Mutating a nanobody against a Stappia phosphopantetheine-binding protein

The target is a phosphopantetheine-binding protein from Stappia, or possibly one domain of it. The site combines its N-terminal strand, a neighbouring helix with acidic side chains, and nearby loop and hydrophobic residues.

Target sequence: MVLTAEGMDAATIERLLDLVAKEGMVEREKLAVDATFEDLGIQSADMVVILMAVEEEFGVYIPVDGDLADARTLGDFLQVLAARMKEGAE

Starting nanobody: EVQLVESGGGLVQAGGSLRLSCAASGSIFRIRAMGWYRQAPGKQRVVVASINEGGFIIYSNSVKGRFTISRDNAKNTVYLQMNSLKPEDTAVYYCWLYDPLSEEYWGQGTQVTVSS

Predicted structure:
């Protein structure tokens, strides 16, 4: 999966992934683009905590029942985040 | 302790191609990501492309479809194939590396000049 840099710098991607690992209690090395939330052991409650941390750190609010409803992989998740960060930068 | 050595820059005509290489050396435990930034005169350094250990690849919109990033894990080397070069691509290109301690490392930069 290829992301565009609009709204999200390469260093920002790495910091987001560090945050996901920390708050989701997942080894950073398991955060592959095609990894599913099930494979990572990230449940609905974990996702809420991760999204709260993302909002606090990056100022981006993402409703869990909107764009994320169809996201199954970490790559899908980051694509939604990138889109929201681009909207906030406008 | 970690050193990034760039090569492949130079002068090229518009429409031409260049291939940049960057080898990481030194006390390397693990690489989270490598990539390329560029800085044109009077402008801020901005991301061009990156690739990370998890398979995430990023391109800026201005280079998407023209540039291709790749990595040789055995050599700790990242490459940037730059096709269909434009005068607007003229800049100093910097290799970038992100490590597990959230530290960033930068090369000294290689000049790319695209003439019309």
């Amino acid at each position: 999966m290829v992301l565009t840099a609009e709204g999200m710098d390469a260093a920002t991607i790495e910091r987001l992934l560090d945050l996901v690992a920390k708050e989701g209690m997942v080894e950073r090395e398991k955060l592959a683009v095609d990894a599913t939330f099930e494979d990572l052991g990230i449940q609905s409650a974990d996702m809420v905590v991760i999204l709260m941390a993302v909002e606090e750190e990056f100022g981006v609010y993402i409703p869990v029942d909107g764009d994320l409803a169809d996201a199954r992989t970490l790559g899908d998740f980051l694509q939604v985040l990138a889109a929201r960060m681009k909207e906030g930068a406008e | 302790e970690v050193q990034l050595v760039e090569s492949g820059g130079g002068l090229v005509q518009a429409g031409g191609s260049l291939r940049l290489s960057c080898a990481a050396s030194g006390s390397i435990f693990r690489i989270r990501a490598m990539g390329w930034y560029r800085q044109a005169p009077g402008k801020q350094r901005v991301v061009v492309a990156s690739i990370n250990e998890g398979g995430f690849i990023i391109y800026s919109n201005s280079v998407k479809g023209r540039f291709t990033i790749s990595r040789d894990n055995a050599k700790n080397t990242v490459y940037l194939q730059m096709n269909s070069l434009k005068p607007e691509d003229t800049a100093v290109y910097y290799c970038w590396l992100y490590d597990p301690l959230s530290e960033e490392y930068w090369g000294q930069g290689t000049q790319v000049t695209v003439s019309s």

Numbering is sequential along each chain and follows no antibody scheme. All structures and binding outcomes here are predicted rather than measured.

Initially, the binder's CDR2 runs along target V2 to A5, CDR1 meets target E14, R28 and E29, and CDR3 lies against the helix from target A10 to D18. Each candidate is made from, and compared with, the best design so far, called the parent sequence. Mutations always refer to the binder.

1. Following R32->Y/I57->P, the complex is predicted to be far less stable. No reliable pose emerges. In the parent sequence, R32 forms a salt bridge with target E29, and I57 makes a backbone hydrogen bond with target L3. Proline lacks an amide hydrogen and plausibly disrupts that strand pairing.

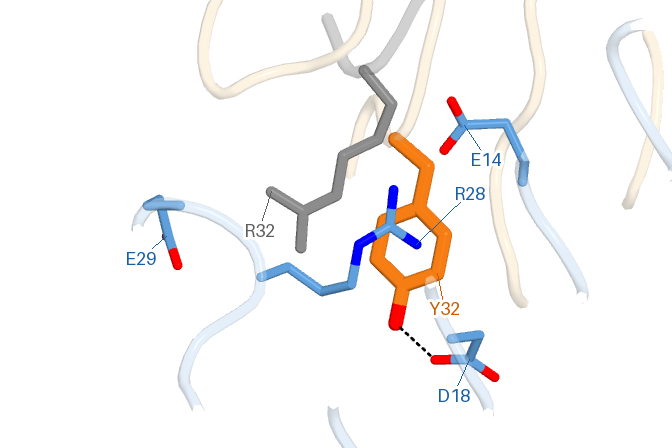
R32->Y near target D18, R28 and E29, with the old side chain gray, the new one orange and target residues blue. Dashes in these pictures mark polar contacts in a single prediction; only those that persist from model to model count as bonds in the text.

2. G54->E/Y59->R/Y98->V/S102->R yields a much looser predicted binder. The model cannot place it with confidence. The mutations touch two sets of hydrogen bonds: from the G54 and Y59 backbones to target V33, L3 and A5, and from CDR3's Y98 and S102 to target D18. Their individual costs cannot be separated.

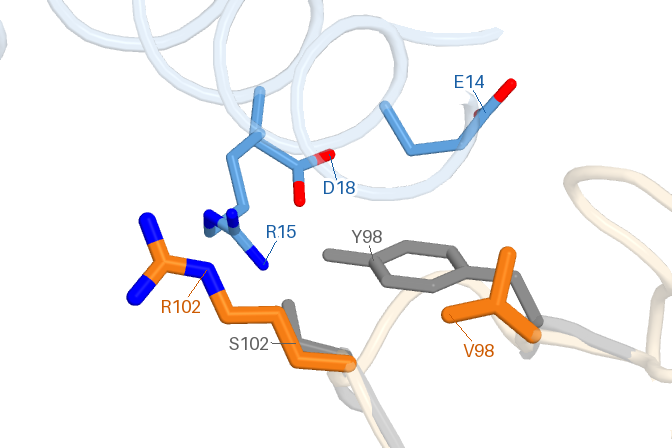
S102->R and Y98->V, laid onto the earlier pose, near target E14, R15 and D18.

3. For predicted binding, N52->G/F56->H/Y59->Q/Y98->F is very harmful. The pose shifts. F56 had nestled among target L3, L17, V33, L74, G75 and L78; the more polar histidine keeps only L17 and hydrogen-bonds to target E14. G52 and F98 lose the hydrogen bonds to target E14 and D18, respectively, although Q59 preserves the strand pairing.

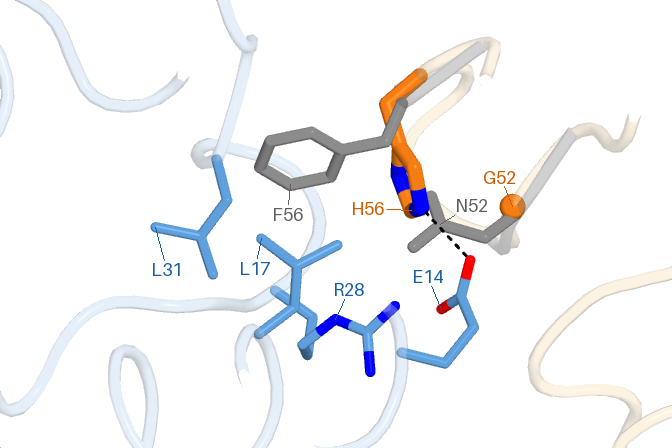
F56->H and N52->G near target E14 and L17, with the old binder laid onto the new pose.

4. With I28->T/R32->Y/Y98->L/D99->T, a large impairment of binding is probable. Y32 gives up the salt bridge to target E29 and hydrogen-bonds to target D18. L98 still rests on target E14 but has no hydroxyl to offer D18. Binder positions 28 and 99 make no lasting contact before or after.

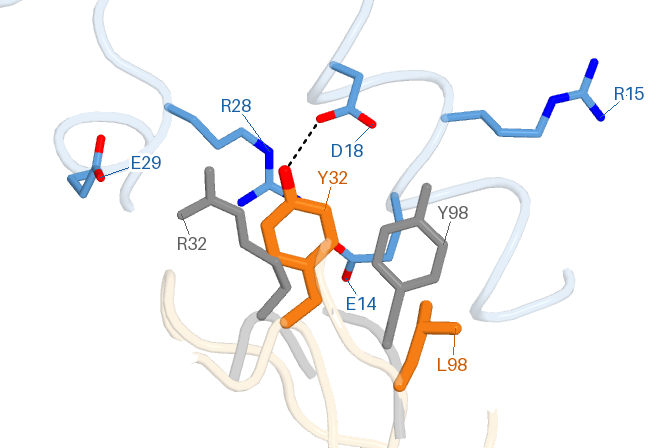
R32->Y and Y98->L near target E14, D18, R28 and E29.

5. There is reason to expect that R32->Y/Y98->L makes binding weaker. Y32 again reaches target D18, but the bonds to it from binder positions 98 and 102 are both lost. The setback is smaller than in candidate 4, suggesting that I28->T/D99->T carries a cost that its contacts do not explain.

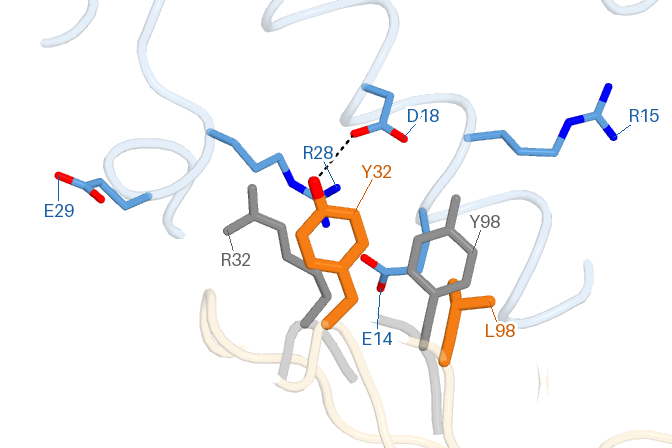
R32->Y and Y98->L beside target R15, D18 and R28.

6. The G55->N/Y59->F form is modelled to grip the target about as tightly as the parent sequence, which is retained. Position 55 only grazes the target either way. F59 loses the backbone bond to target A5 but keeps that to L3 and the packing on V2, so the tyrosine hydroxyl appears dispensable.

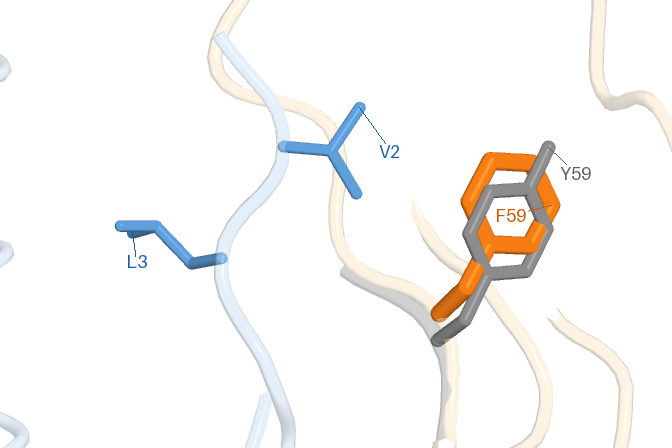
Y59->F beside target V2 and L3.

7. Following I57->V/Y98->R, the computed complex is less stable. The binder docks differently: R98 leaves target E14 and D18 for a salt bridge with target D46, and V57 no longer pairs with target L3. The new salt bridge apparently does not compensate for the original site.

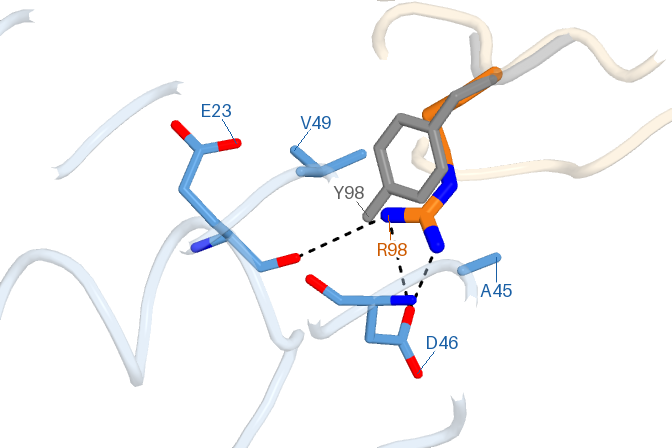
Y98->R near target E23, D46 and V49, with the old binder laid onto the new pose.

8. R32->Y/I57->L yields a tighter predicted binder and becomes the parent sequence. Y32 still lies against target R28, shedding both arginine's like-charge clash with it and the salt bridge to E29. L57 keeps the contacts with target V2 and L3, while framework Y37 gains target A10 and a bond to the A11 backbone. Candidate 1 differs only at position 57, where leucine is thus favored over proline.

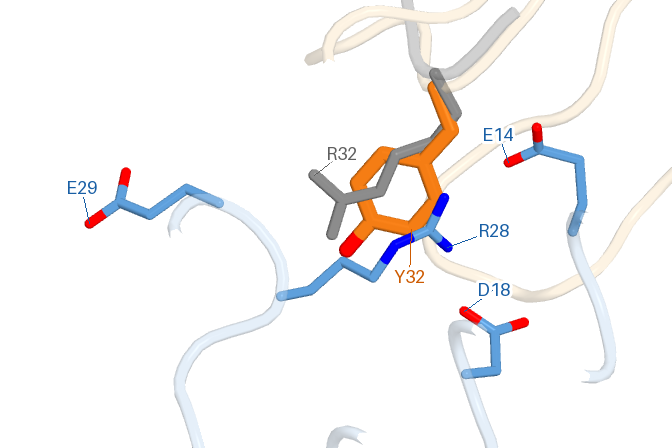
R32->Y near target E14, R28 and E29.

9. For binding, Y32->R/G54->P is predicted to be very harmful. R32 again brings positive charge beside target R28, without recovering its salt bridge. P54 loses glycine's backbone bond to target V33, as might be expected of a residue with no amide hydrogen, and binder F56 slips off target G75.

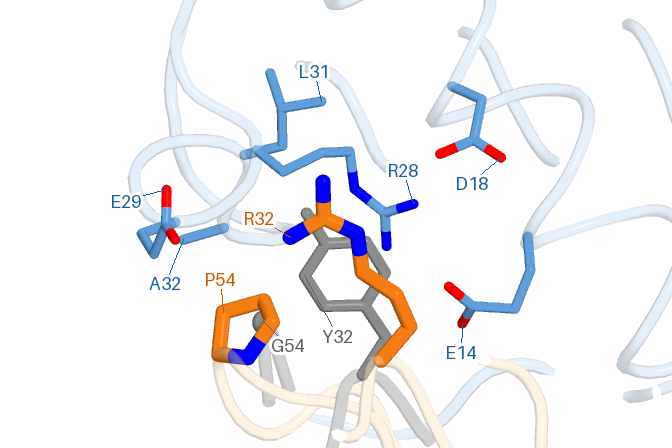
Y32->R and G54->P near target R28, E29, L31 and A32.

10. Y32->F/I58->V/Y98->E/S102->T probably impairs binding severely. F32 keeps target R28, but the shorter V58 loses target A10, retaining only I13. E98 sets a negative charge beside target E14, and neither it nor T102 bonds to target D18. The salt bridge from binder E104 to target R15 also disappears.

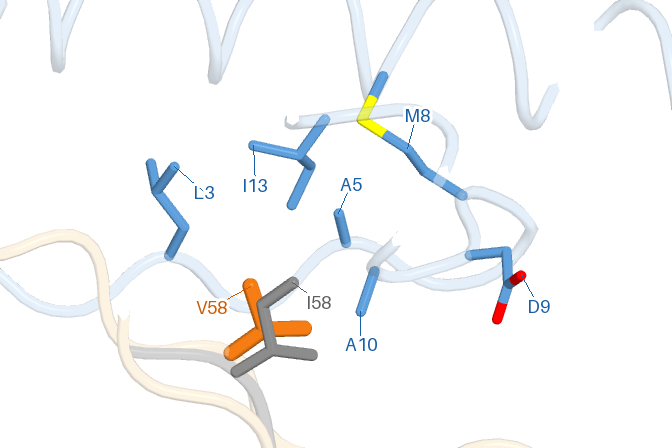
I58->V near target A10 and I13.

11. There is reason to expect that Y32->D/G54->V/G55->V/F56->W makes binding much weaker. D32 forms a salt bridge with target R28 but sits near the like-charged D18. W56 keeps the hydrophobic contacts and adds a bond to the target L31 backbone. However, V54 loses the bond to target V33, V55 makes no lasting contact, and binder E104 loses target R15, which may outweigh the gains.

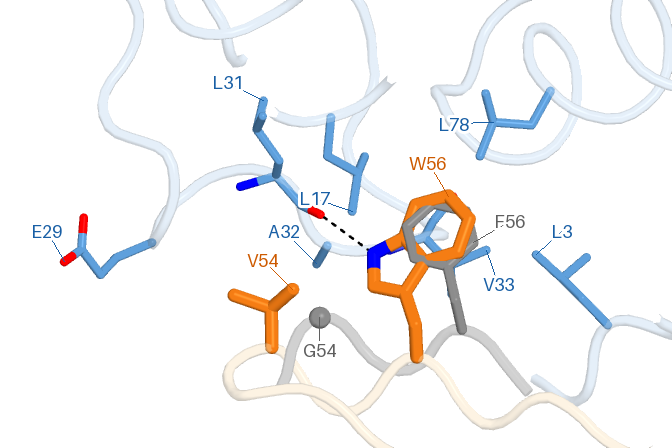
F56->W and G54->V near target L17, L31, V33 and L78.

12. The Y32->N/S50->K/G54->R/G55->A form is expected to grip far less tightly. Its placement is uncertain. It removes the ring from target R28 and puts long, charged side chains where small ones lay near target A10 and V33, possibly crowding CDR2.

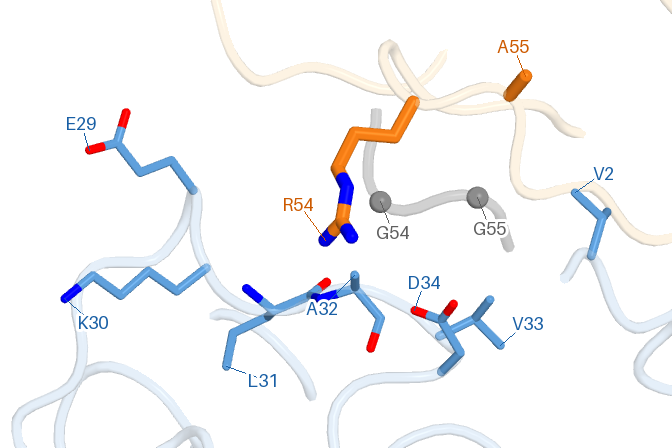
G54->R and G55->A, laid onto the earlier pose, near target V2, A32 and V33.

13. Following Y32->F/F56->L/Y59->R/Y98->W, the modelled complex is far less stable. No dependable pose is found. Leucine may fill the hydrophobic patch around target L17 less fully than F56, and W98 lacks the hydroxyl suited to target D18, but neither mutation is tested alone.

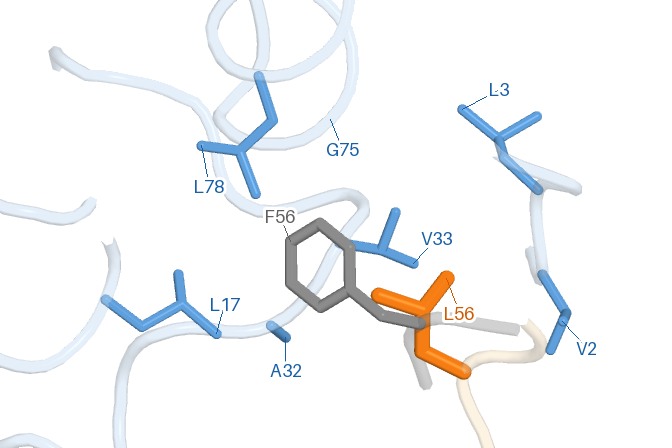
F56->L, laid onto the earlier pose, near target L17, V33 and L78.

14. Y32->R/L57->I/I58->L/S102->R yields a looser predicted binder. Both arginines form salt bridges with target D46, away from the original site. I57 loses the strand pairing, and L58 meets target L51 and M52 instead of A10 and I13, so this says little about leucine in the original pose.

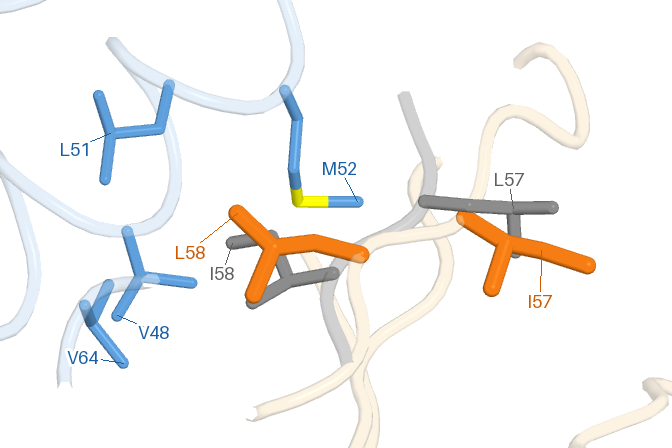
I58->L and L57->I near target L51 and M52, with the old binder laid onto the new pose.

15. For computed binding, R30->M/F56->M/L57->H/I58->T is very harmful. No convincing pose results. Methionine cannot replace R30's salt bridge to target E29, and CDR2 loses a phenyl ring and two aliphatic side chains, probably eroding its hydrophobic fit.

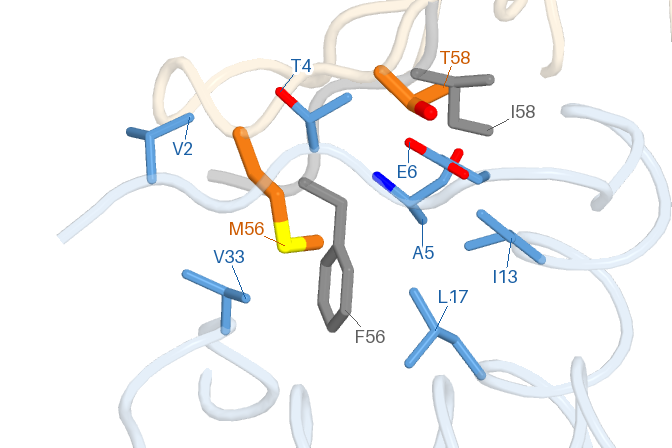
F56->M and I58->T, laid onto the earlier pose, near target I13, L17 and V33.

16. With E53->S/I58->L/P100->S/L101->R, an improvement in binding is probable, and the mutations are kept. L58 extends the packing from target A10 and I13 to L3, T4, A5 and D9. S53 removes an acid that brushed target E29, while positions 100 and 101 remain without lasting contacts. The wider packing is a plausible cause, though it is not isolated.

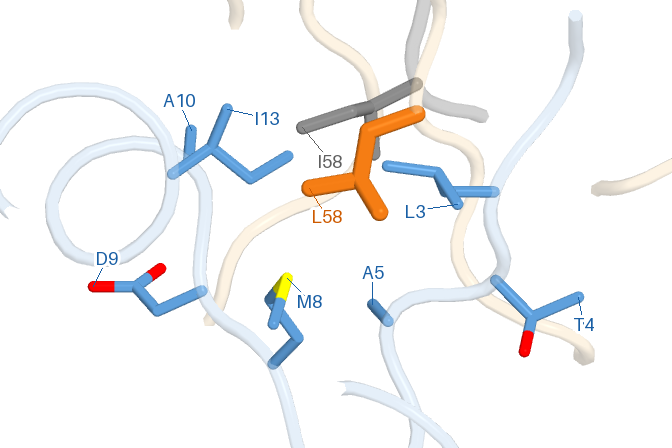
I58->L among target L3, A5, D9, A10 and I13.

Candidate 16 is the best overall. It carries R32->Y/E53->S/I57->L/I58->L/P100->S/L101->R and is predicted to bind far better than the starting nanobody, with a confidently modelled interface.

Final sequence: EVQLVESGGGLVQAGGSLRLSCAASGSIFRIYAMGWYRQAPGKQRVVVASINSGGFLLYSNSVKGRFTISRDNAKNTVYLQMNSLKPEDTAVYYCWLYDSRSEEYWGQGTQVTVSS

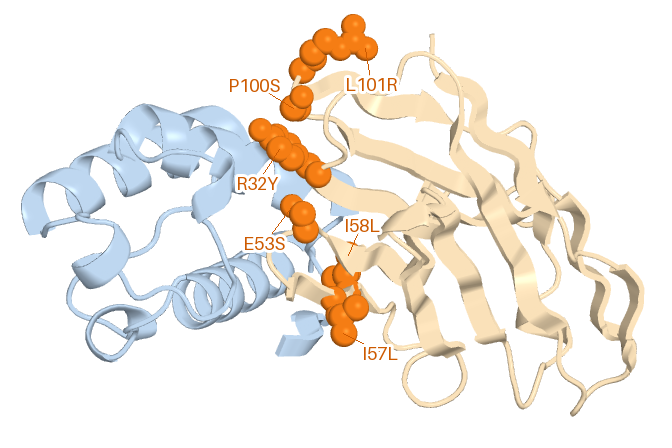
The final complex, with the target pale blue, the binder pale orange and side chains differing from the start as orange spheres.

The predictions favor a binder whose CDR2 carries the interface. G54 bonds through its backbone to target V33, F56 covers the hydrophobic patch around target L17, L74 and L78, and L57 and Y59 pair with the target's N-terminal strand. Leucine at 58 spans that strand and the adjacent helix.

Around this core, the favored design offers hydrogen bonds to the target's acids: N52 to E14, Y98 and S102 to D18, and framework Y37 and N61 to D9 and E6. Binder R30 and E104 form salt bridges with target E29 and R15, W96 covers target A10 and A11, and an uncharged Y32 lies on target R28 while bonding to E29.

The predictions disfavor proline in the paired strand, arginines in CDR3 at 98 or 102, and any tested replacement of G54, F56 or Y98. Because mutations always come in groups, these cautions remain inferences.